# Swap by swap: a minibinder against a DUF4440 domain

The target is a DUF4440 domain-containing protein from unclassified Rhodococcus.

Target sequence: MAIEHVIGLEKALLDPATRSSQTELDRLLDPSFEEIGASGRLWTRREMIAALIDAPESEPIKSANFNGRRIADDIVHVTYETWHEDRHARRSSWWRRVDAGWTLLFHQGTPIQAVARKRSADIKTALPR

Starting minibinder: MSERARREREEIERLLRMIEEYAETEEDRKELEKLEFLFDHGYPELTPKKVEEVLEEIIRRNR

Here is the predicted structure of the unmutated complex.
Amino acid sequence: MAIEHVIGLEKALLDPATRSSQTELDRLLDPSFEEIGASGRLWTRREMIAALIDAPESEPIKSANFNGRRIADDIVHVTYETWHEDRHARRSSWWRRVDAGWTLLFHQGTPIQAVARKRSADIKTALPR
Amino acid sequence: MSERARREREEIERLLRMIEEYAETEEDRKELEKLEFLFDHGYPELTPKKVEEVLEEIIRRNR
């Protein structure tokens, strides 16, 4: 139940309506939230919210292969994959339980480069053909 | 991931490094930061052409 709920929150953060809403971002991002970007740059909560609000409107991000684990009573770790057109990434998020629910504490996405991958796919879950 | 997507990512990274080198003002750095956000989060609206246009403007303005 908590894992499924947290995965639902992660999916909500991929929704353009949520990503462009100050109110929703304030509710979902932990006061201590940070993210490591694909370049290695560390983004603070304030920087991330400002950048998301200012970002161009885009097509919905496709996502799949969600896996959640309860690491502690108040921590859920989520991994999943996204496709932003041709730009494929594997993502890791840490969610923390708070009085009002769950907030995102940390996120990191890592681009997946197909040239380095073998044809006999090693994705831990089923690979769509 | 397509070979095209990989080449674009590499070219964008190169152009961003050049922008960082030529940036002189706070305005330049804010502009670079916007591009870095789009790059870090895989926004397809960020293309090599777009980044090159920003670089050319920064060079012109700081000459």

Every structure and every statement about binding here is computed; nothing has been measured in the lab.

## 1. M1→V / E33→I

Compare the M1→V / E33→I variant with the incumbent, which at this point is the starting design: which binds the target more tightly?

Prediction: neither; they look equivalent.

M1 lies in the loop at the binder's start, touching the target's I112 and A114; V1 keeps only I112. E33, on the binder's second helix, forms a salt bridge with the target's R41 and rests against W43, but also sits near the like-charged E47. I33 keeps only the W43 contact. Losing the salt bridge may be offset by escaping E47's negative charge. The starting design stays the incumbent.

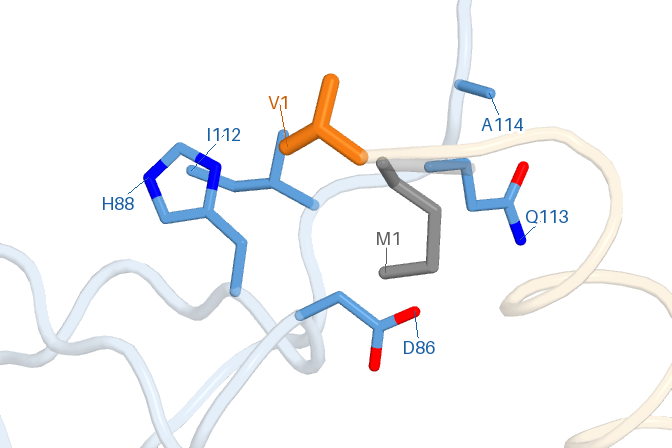
Close-up of M1→V, old side chain gray and new one orange, with target residues D86, H88, I112, Q113 and A114 in blue. Each close-up shows one of several predicted models, with close polar atoms joined by dashes; the description keeps to bonds found in a majority of the models.

## 2. E33→D / L46→Y

Is binding gained or reduced with E33→D / L46→Y?

Prediction: reduced.

In the incumbent, E33 pairs with the target's R41, and L46, in a binder loop, makes a backbone hydrogen bond to R87. The model finds no reliable placement for the variant, so its new contacts can't be read. D33 keeps the negative charge on a shorter side chain, which may reach R41 less well, but L46→Y changes too and the two effects can't be separated. The incumbent is unchanged.

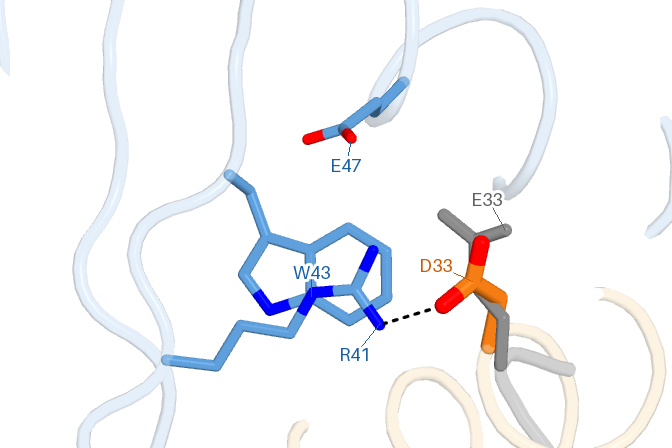
Close-up of E33→D with target residues R41, W43 and E47.

## 3. E8→K / L38→A

Consider E8→K / L38→A. Does the pair raise, lower, or preserve binding to the target?

Prediction: it lowers it.

E8, on the binder's first helix, forms a salt bridge with the target's R87. K8 would bring a positive charge to a positive residue, a likely source of repulsion. L38, on the second helix, rests against P56 in a target loop, and A38 has much less surface to offer. Either swap could contribute, and the uncertain modelled pose doesn't say which matters more. Neither is carried forward.

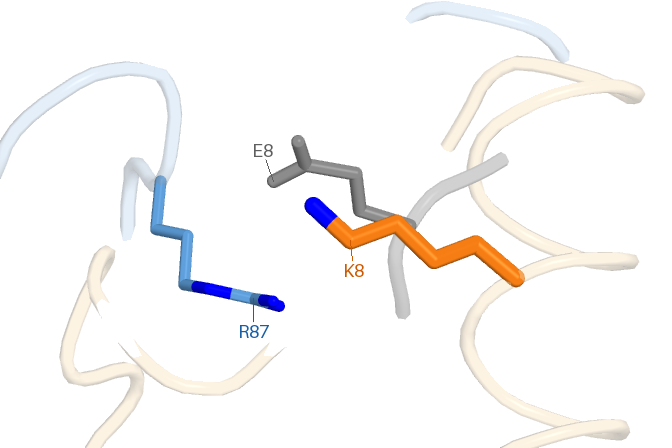
Close-up of E8→K with target residue R87.

## 4. G42→I

Would the G42→I variant bind the target less well than the incumbent?

Prediction: no, about as well.

G42 sits in the loop after the binder's second helix, where its backbone hydrogen-bonds to the target's H84. I42 gives that up and instead touches R87 and P111, and the whole pose shifts. L38 loses P56, F39 loses S39 and Y43 loses its hydrogen bond to R19, while S2 gains D86 and K34 gains A51. The new greasy contacts probably just about pay for the lost ones. The incumbent keeps G42.

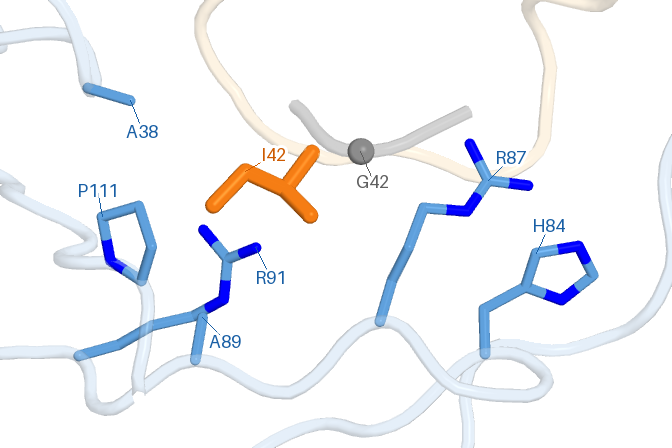
Close-up of G42→I with target residues A38, H84, R87, A89, R91 and P111.

## 5. L38→W

L38→W: keep or toss, binding-wise?

Prediction: keep; binding improves.

Both L38 and W38 rest against the target's P56, so the list of neighbors doesn't change. What changes is size: tryptophan's broad aromatic side chain can probably cover more of the proline than leucine does. The swap is made alone, so the predicted gain belongs to it. W38 joins the incumbent.

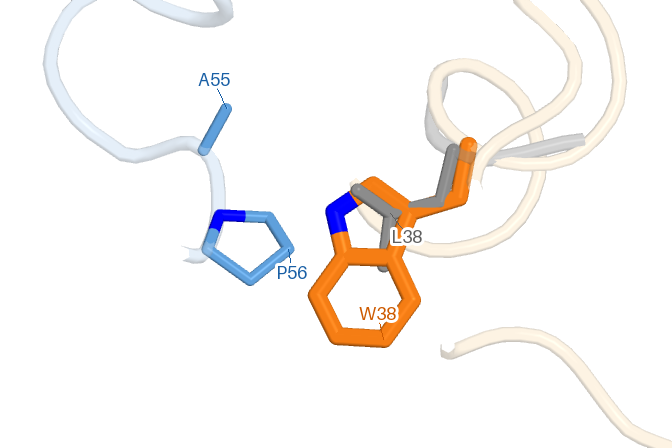
Close-up of L38→W with target residues A55 and P56.

## 6. Y43→P / P44→T

Compare the Y43→P / P44→T variant with the incumbent: which binds the target more tightly?

Prediction: the incumbent does, by a wide margin.

Y43, in the loop after helix 2, hydrogen-bonds to the target's R19, touches A55, P56 and H84, and makes a backbone hydrogen bond to R87. Next to it, P44 rests against H84 and E85. P43 has neither the aromatic ring nor the hydroxyl, which may be costly here. The modelled pose is too uncertain to show what replaces those contacts, and the pair doesn't reveal what P44→T does by itself. Both swaps are dropped.

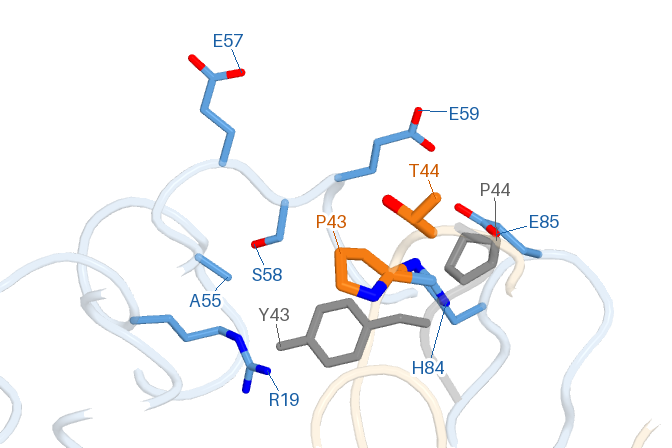
Close-up of Y43→P / P44→T with target residues R19, A55, E57, S58, E59, H84 and E85.

## 7. E33→T / P44→T

Is binding gained or reduced with E33→T / P44→T?

Prediction: gained, and by a large amount.

E33 gives up its salt bridge with the target's R41, but T33 now sits against E47 without a like charge to repel it. T44 hydrogen-bonds to E85, which P44 did not. The pose also shifts, and K34 on the binder picks up a salt bridge with the target's D54. Relief from E47 can't be the whole story, since I33 also removed the charge and its variant only broke even. A small polar side chain may suit this spot better, but the gain belongs to the pair. Both threonines join the incumbent.

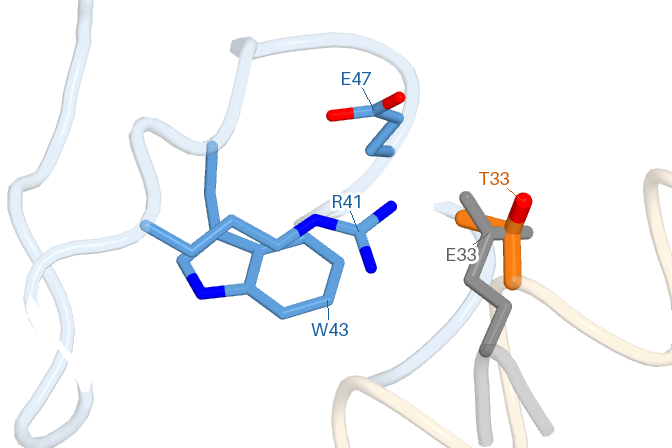
Close-up of E33→T with target residues R41, W43 and E47.

## 8. E53→R / R63→Q

Consider E53→R / R63→Q. Does the pair raise, lower, or preserve binding to the target?

Prediction: it raises it.

E53 is on the binder's third helix and R63 is at its tail. Neither has a steady contact with the target, before or after the swaps. The one listed change is a small loss: E45 no longer touches the target's S58. The contacts therefore don't explain the predicted gain, and nothing here says which swap provides it. Both are carried forward.

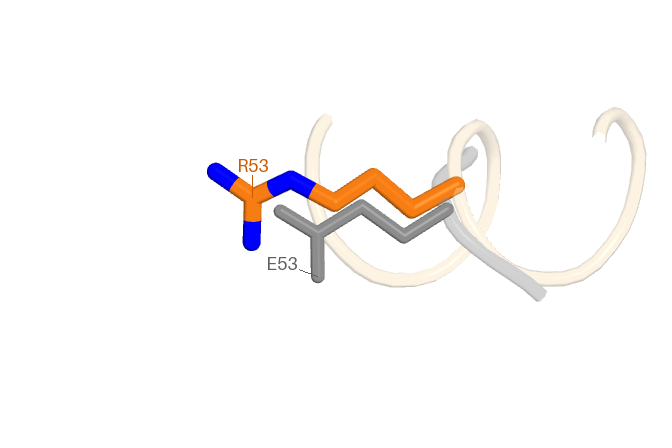
Close-up of E53→R, with no target residue close enough to be drawn.

## 9. D40→W / Y43→V

Would the D40→W / Y43→V variant bind the target less well than the incumbent?

Prediction: yes, much less well.

D40, on helix 2, is one of the busiest binder residues: its side chain hydrogen-bonds to the target's S39 and W43 and to the backbone of A38 and S39. Y43 touches A55, P56 and S58. W40 would replace a compact, charged side chain with a bulky aromatic one that is poorly suited to so many polar partners. Because Y43 changes as well, the blame can't be assigned, and the model offers no dependable pose. The incumbent stands.

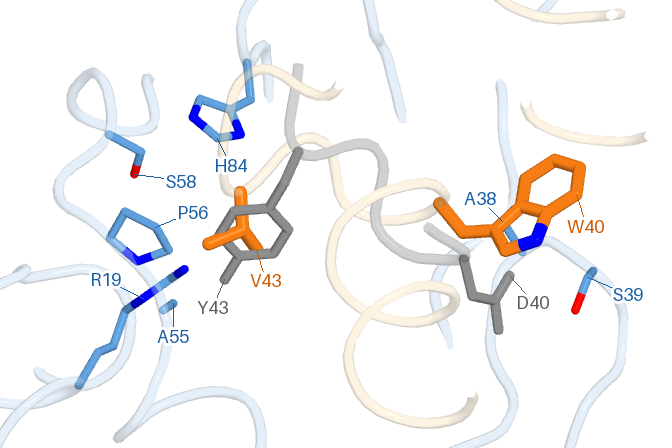
Close-up of D40→W / Y43→V with target residues R19, A38, S39, A55, P56, S58 and H84.

## 10. P48→L

P48→L: keep or toss, binding-wise?

Prediction: toss; binding worsens sharply.

P48 belongs to the binder's third helix and has no steady contact with the target, and neither does L48. The interface contacts thus offer no explanation. One possibility is that the rigid proline helps the binder hold its own shape, which the more flexible leucine would do less well. P48 stays.

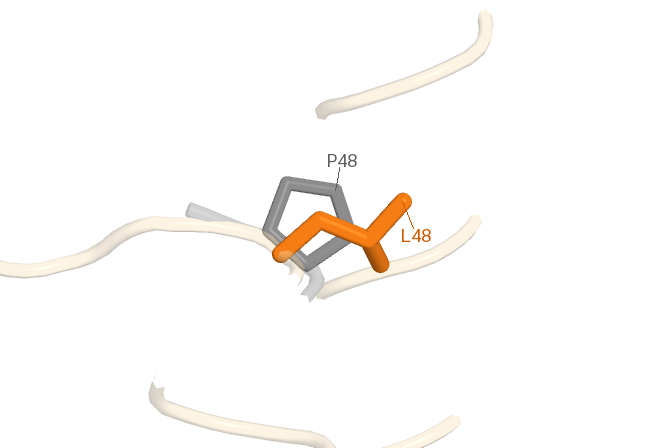
Close-up of P48→L, with the old binder laid onto the new pose and no target residue close enough to be drawn.

## 11. Y43→L / E45→D

Compare the Y43→L / E45→D variant with the incumbent: which binds the target more tightly?

Prediction: the incumbent does.

Y43's contacts with the target's A55, P56 and S58 give way to a single backbone hydrogen bond from L43 to S58. E45, in the same loop, had rested against P56; D45 instead lies near E85, negative beside negative. G42 regains its backbone hydrogen bond to H84, and T44 trades E85 for P56. Losing the aromatic ring and adding a like-charge clash may both hurt, though the pair can't separate them. The incumbent keeps Y43 and E45.

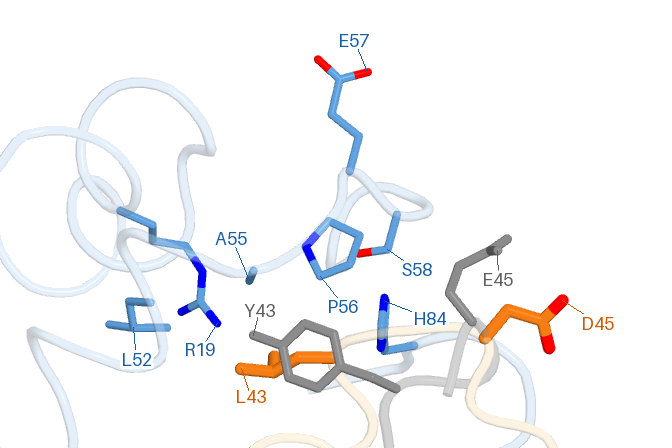
Close-up of Y43→L / E45→D with target residues R19, L52, A55, P56, E57, S58 and H84.

## 12. H41→K

Is binding gained or reduced with H41→K?

Prediction: reduced, and heavily.

H41, on helix 2, hydrogen-bonds to the target's E35 and rests against W43. K41 forms a salt bridge with E35, which sounds like an upgrade, but it loses W43 and comes near R91, another positive charge. The new attraction apparently doesn't make up for the lost aromatic contact and the added repulsion. H41 remains.

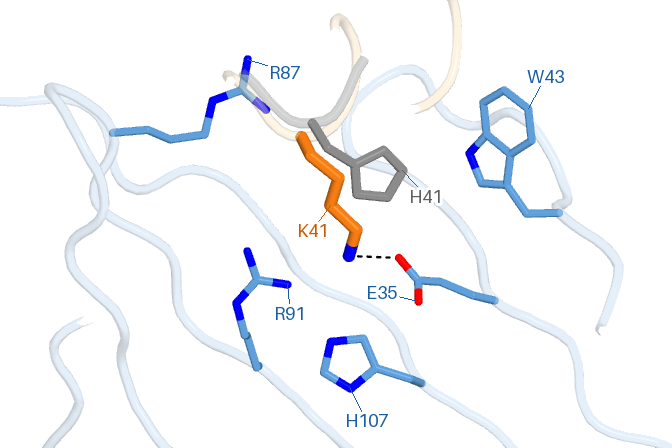
Close-up of H41→K with target residues E35, W43, R87, R91 and H107.

## 13. H41→F / G42→F

Consider H41→F / G42→F. Does the pair raise, lower, or preserve binding to the target?

Prediction: it lowers it, by a lot.

F41 keeps an aromatic ring that could still face the target's W43, but it can't hydrogen-bond to E35 as H41 does. G42 has only slight contact with E85 and R87, and F42 puts a large side chain where there was none. Either change could be responsible, and the modelled pose is too unsure to settle it. The incumbent is unchanged.

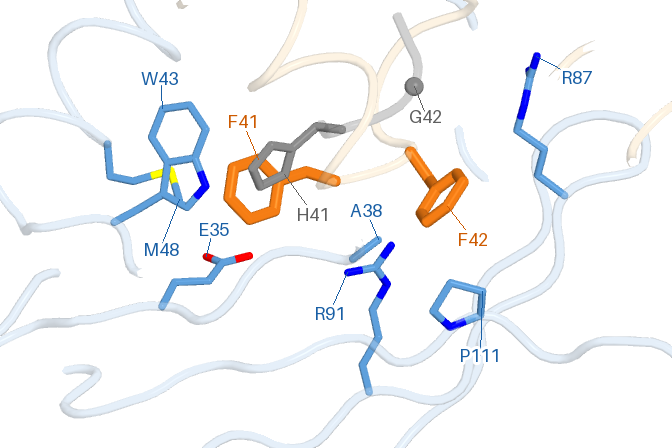
Close-up of H41→F / G42→F with target residues E35, A38, W43, M48, R87, R91 and P111.

## 14. D40→F

Would the D40→F variant bind the target less well than the incumbent?

Prediction: yes, far less well.

This time position 40 changes alone. F40 still touches the target's S39 and W43 and keeps the backbone hydrogen bond to R87, but the side-chain hydrogen bonds to A38, S39 and W43 are gone. Phenylalanine has no polar group with which to replace them, and that is the likeliest cost. Nearby, F39 loses its backbone hydrogen bond to R87. D40 stays.

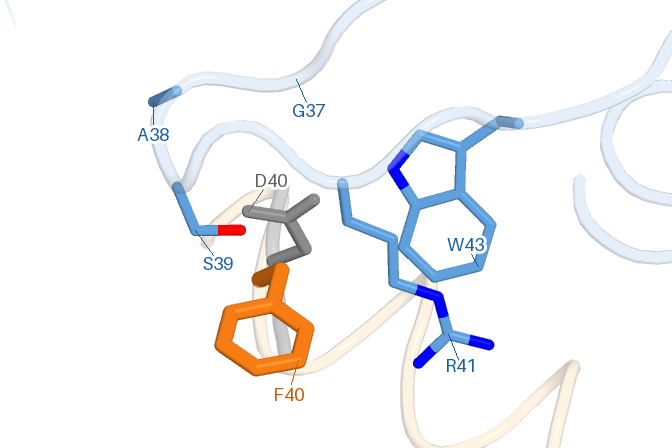
Close-up of D40→F with target residues G37, A38, S39, R41 and W43.

## 15. F39→W / Y43→L

F39→W / Y43→L: keep or toss, binding-wise?

Prediction: toss; binding worsens.

W39 keeps the one contact F39 had, a backbone hydrogen bond to the target's R87. L43 again exchanges Y43's contacts with A55, P56 and S58 for a lone backbone hydrogen bond to S58. The visible loss is therefore at position 43, where leucine lacks tyrosine's aromatic ring, although a hidden cost from W39 can't be excluded. Neither swap is kept.

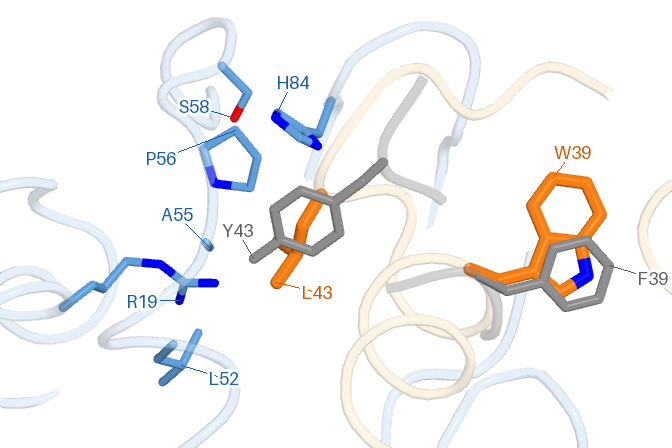
Close-up of F39→W / Y43→L with target residues R19, L52, A55, P56, S58 and H84.

## 16. E45→S

Compare the E45→S variant with the incumbent: which binds the target more tightly?

Prediction: the E45→S variant.

E45 rests against the target's P56. S45 gives that up, and its side chain hydrogen-bonds to the backbone of E57 instead, while neighboring T44 gains a backbone hydrogen bond to E85. Swapping a negative side chain for a small neutral one probably also suits a stretch of target that holds both E57 and E85. S45 joins the incumbent.

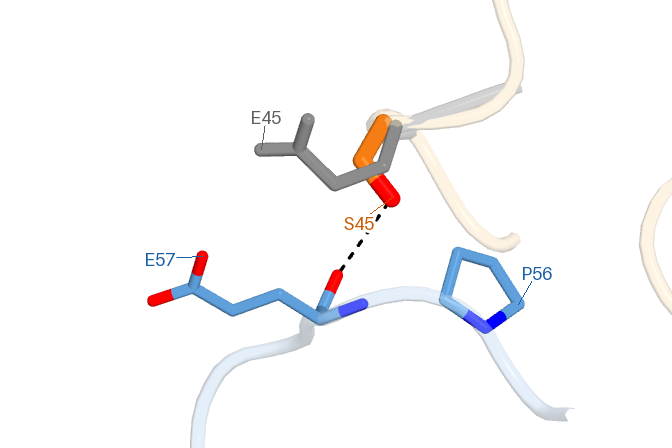
Close-up of E45→S with target residues P56 and E57.

## The final design

The overall best is the last incumbent: the starting design with L38→W, E33→T / P44→T, E53→R / R63→Q and E45→S. It is predicted to bind far better than the start.

Final sequence: MSERARREREEIERLLRMIEEYAETEEDRKELTKLEFWFDHGYTSLTPKKVERVLEEIIRRNQ

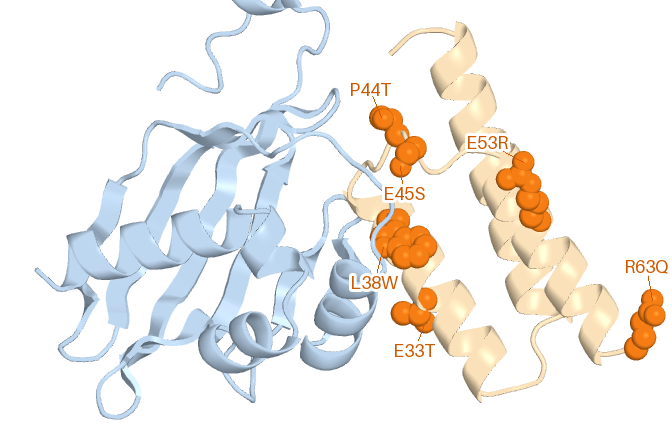
The whole final complex, target pale blue and binder pale orange, with the side chains that differ from the start shown as orange spheres.

## What this target wants from a binder

The predictions favor a binder whose second helix and following loop carry the interface.

Position 38 favors a large aromatic: W38 beats L38 on its own, beside the target's A55 and P56. Position 40 favors a compact, hydrogen-bonding aspartate, since D40→F alone is predicted to be very costly. Position 41 favors histidine, which serves both E35 and W43; lysine alone fails there, and phenylalanine fails alongside another swap. Position 43 seems to favor tyrosine: proline, valine and leucine all lose, though always with a partner swap.

Near the target's acidic residues, small neutral polar side chains do well. S45 gains alone, while T33 and T44 gain only as a pair, so their shares are unknown. F37, against W43, M48, A51 and L52, and E36, paired with R41, remain in the final interface but were never varied.

Avoid placing like charges together, as K41 does near R91, and avoid trading D40's hydrogen bonds for greasy bulk. Leave P48 alone even though it doesn't touch the target. The E53→R / R63→Q gain is a reminder that some predicted effects have no visible cause at the interface.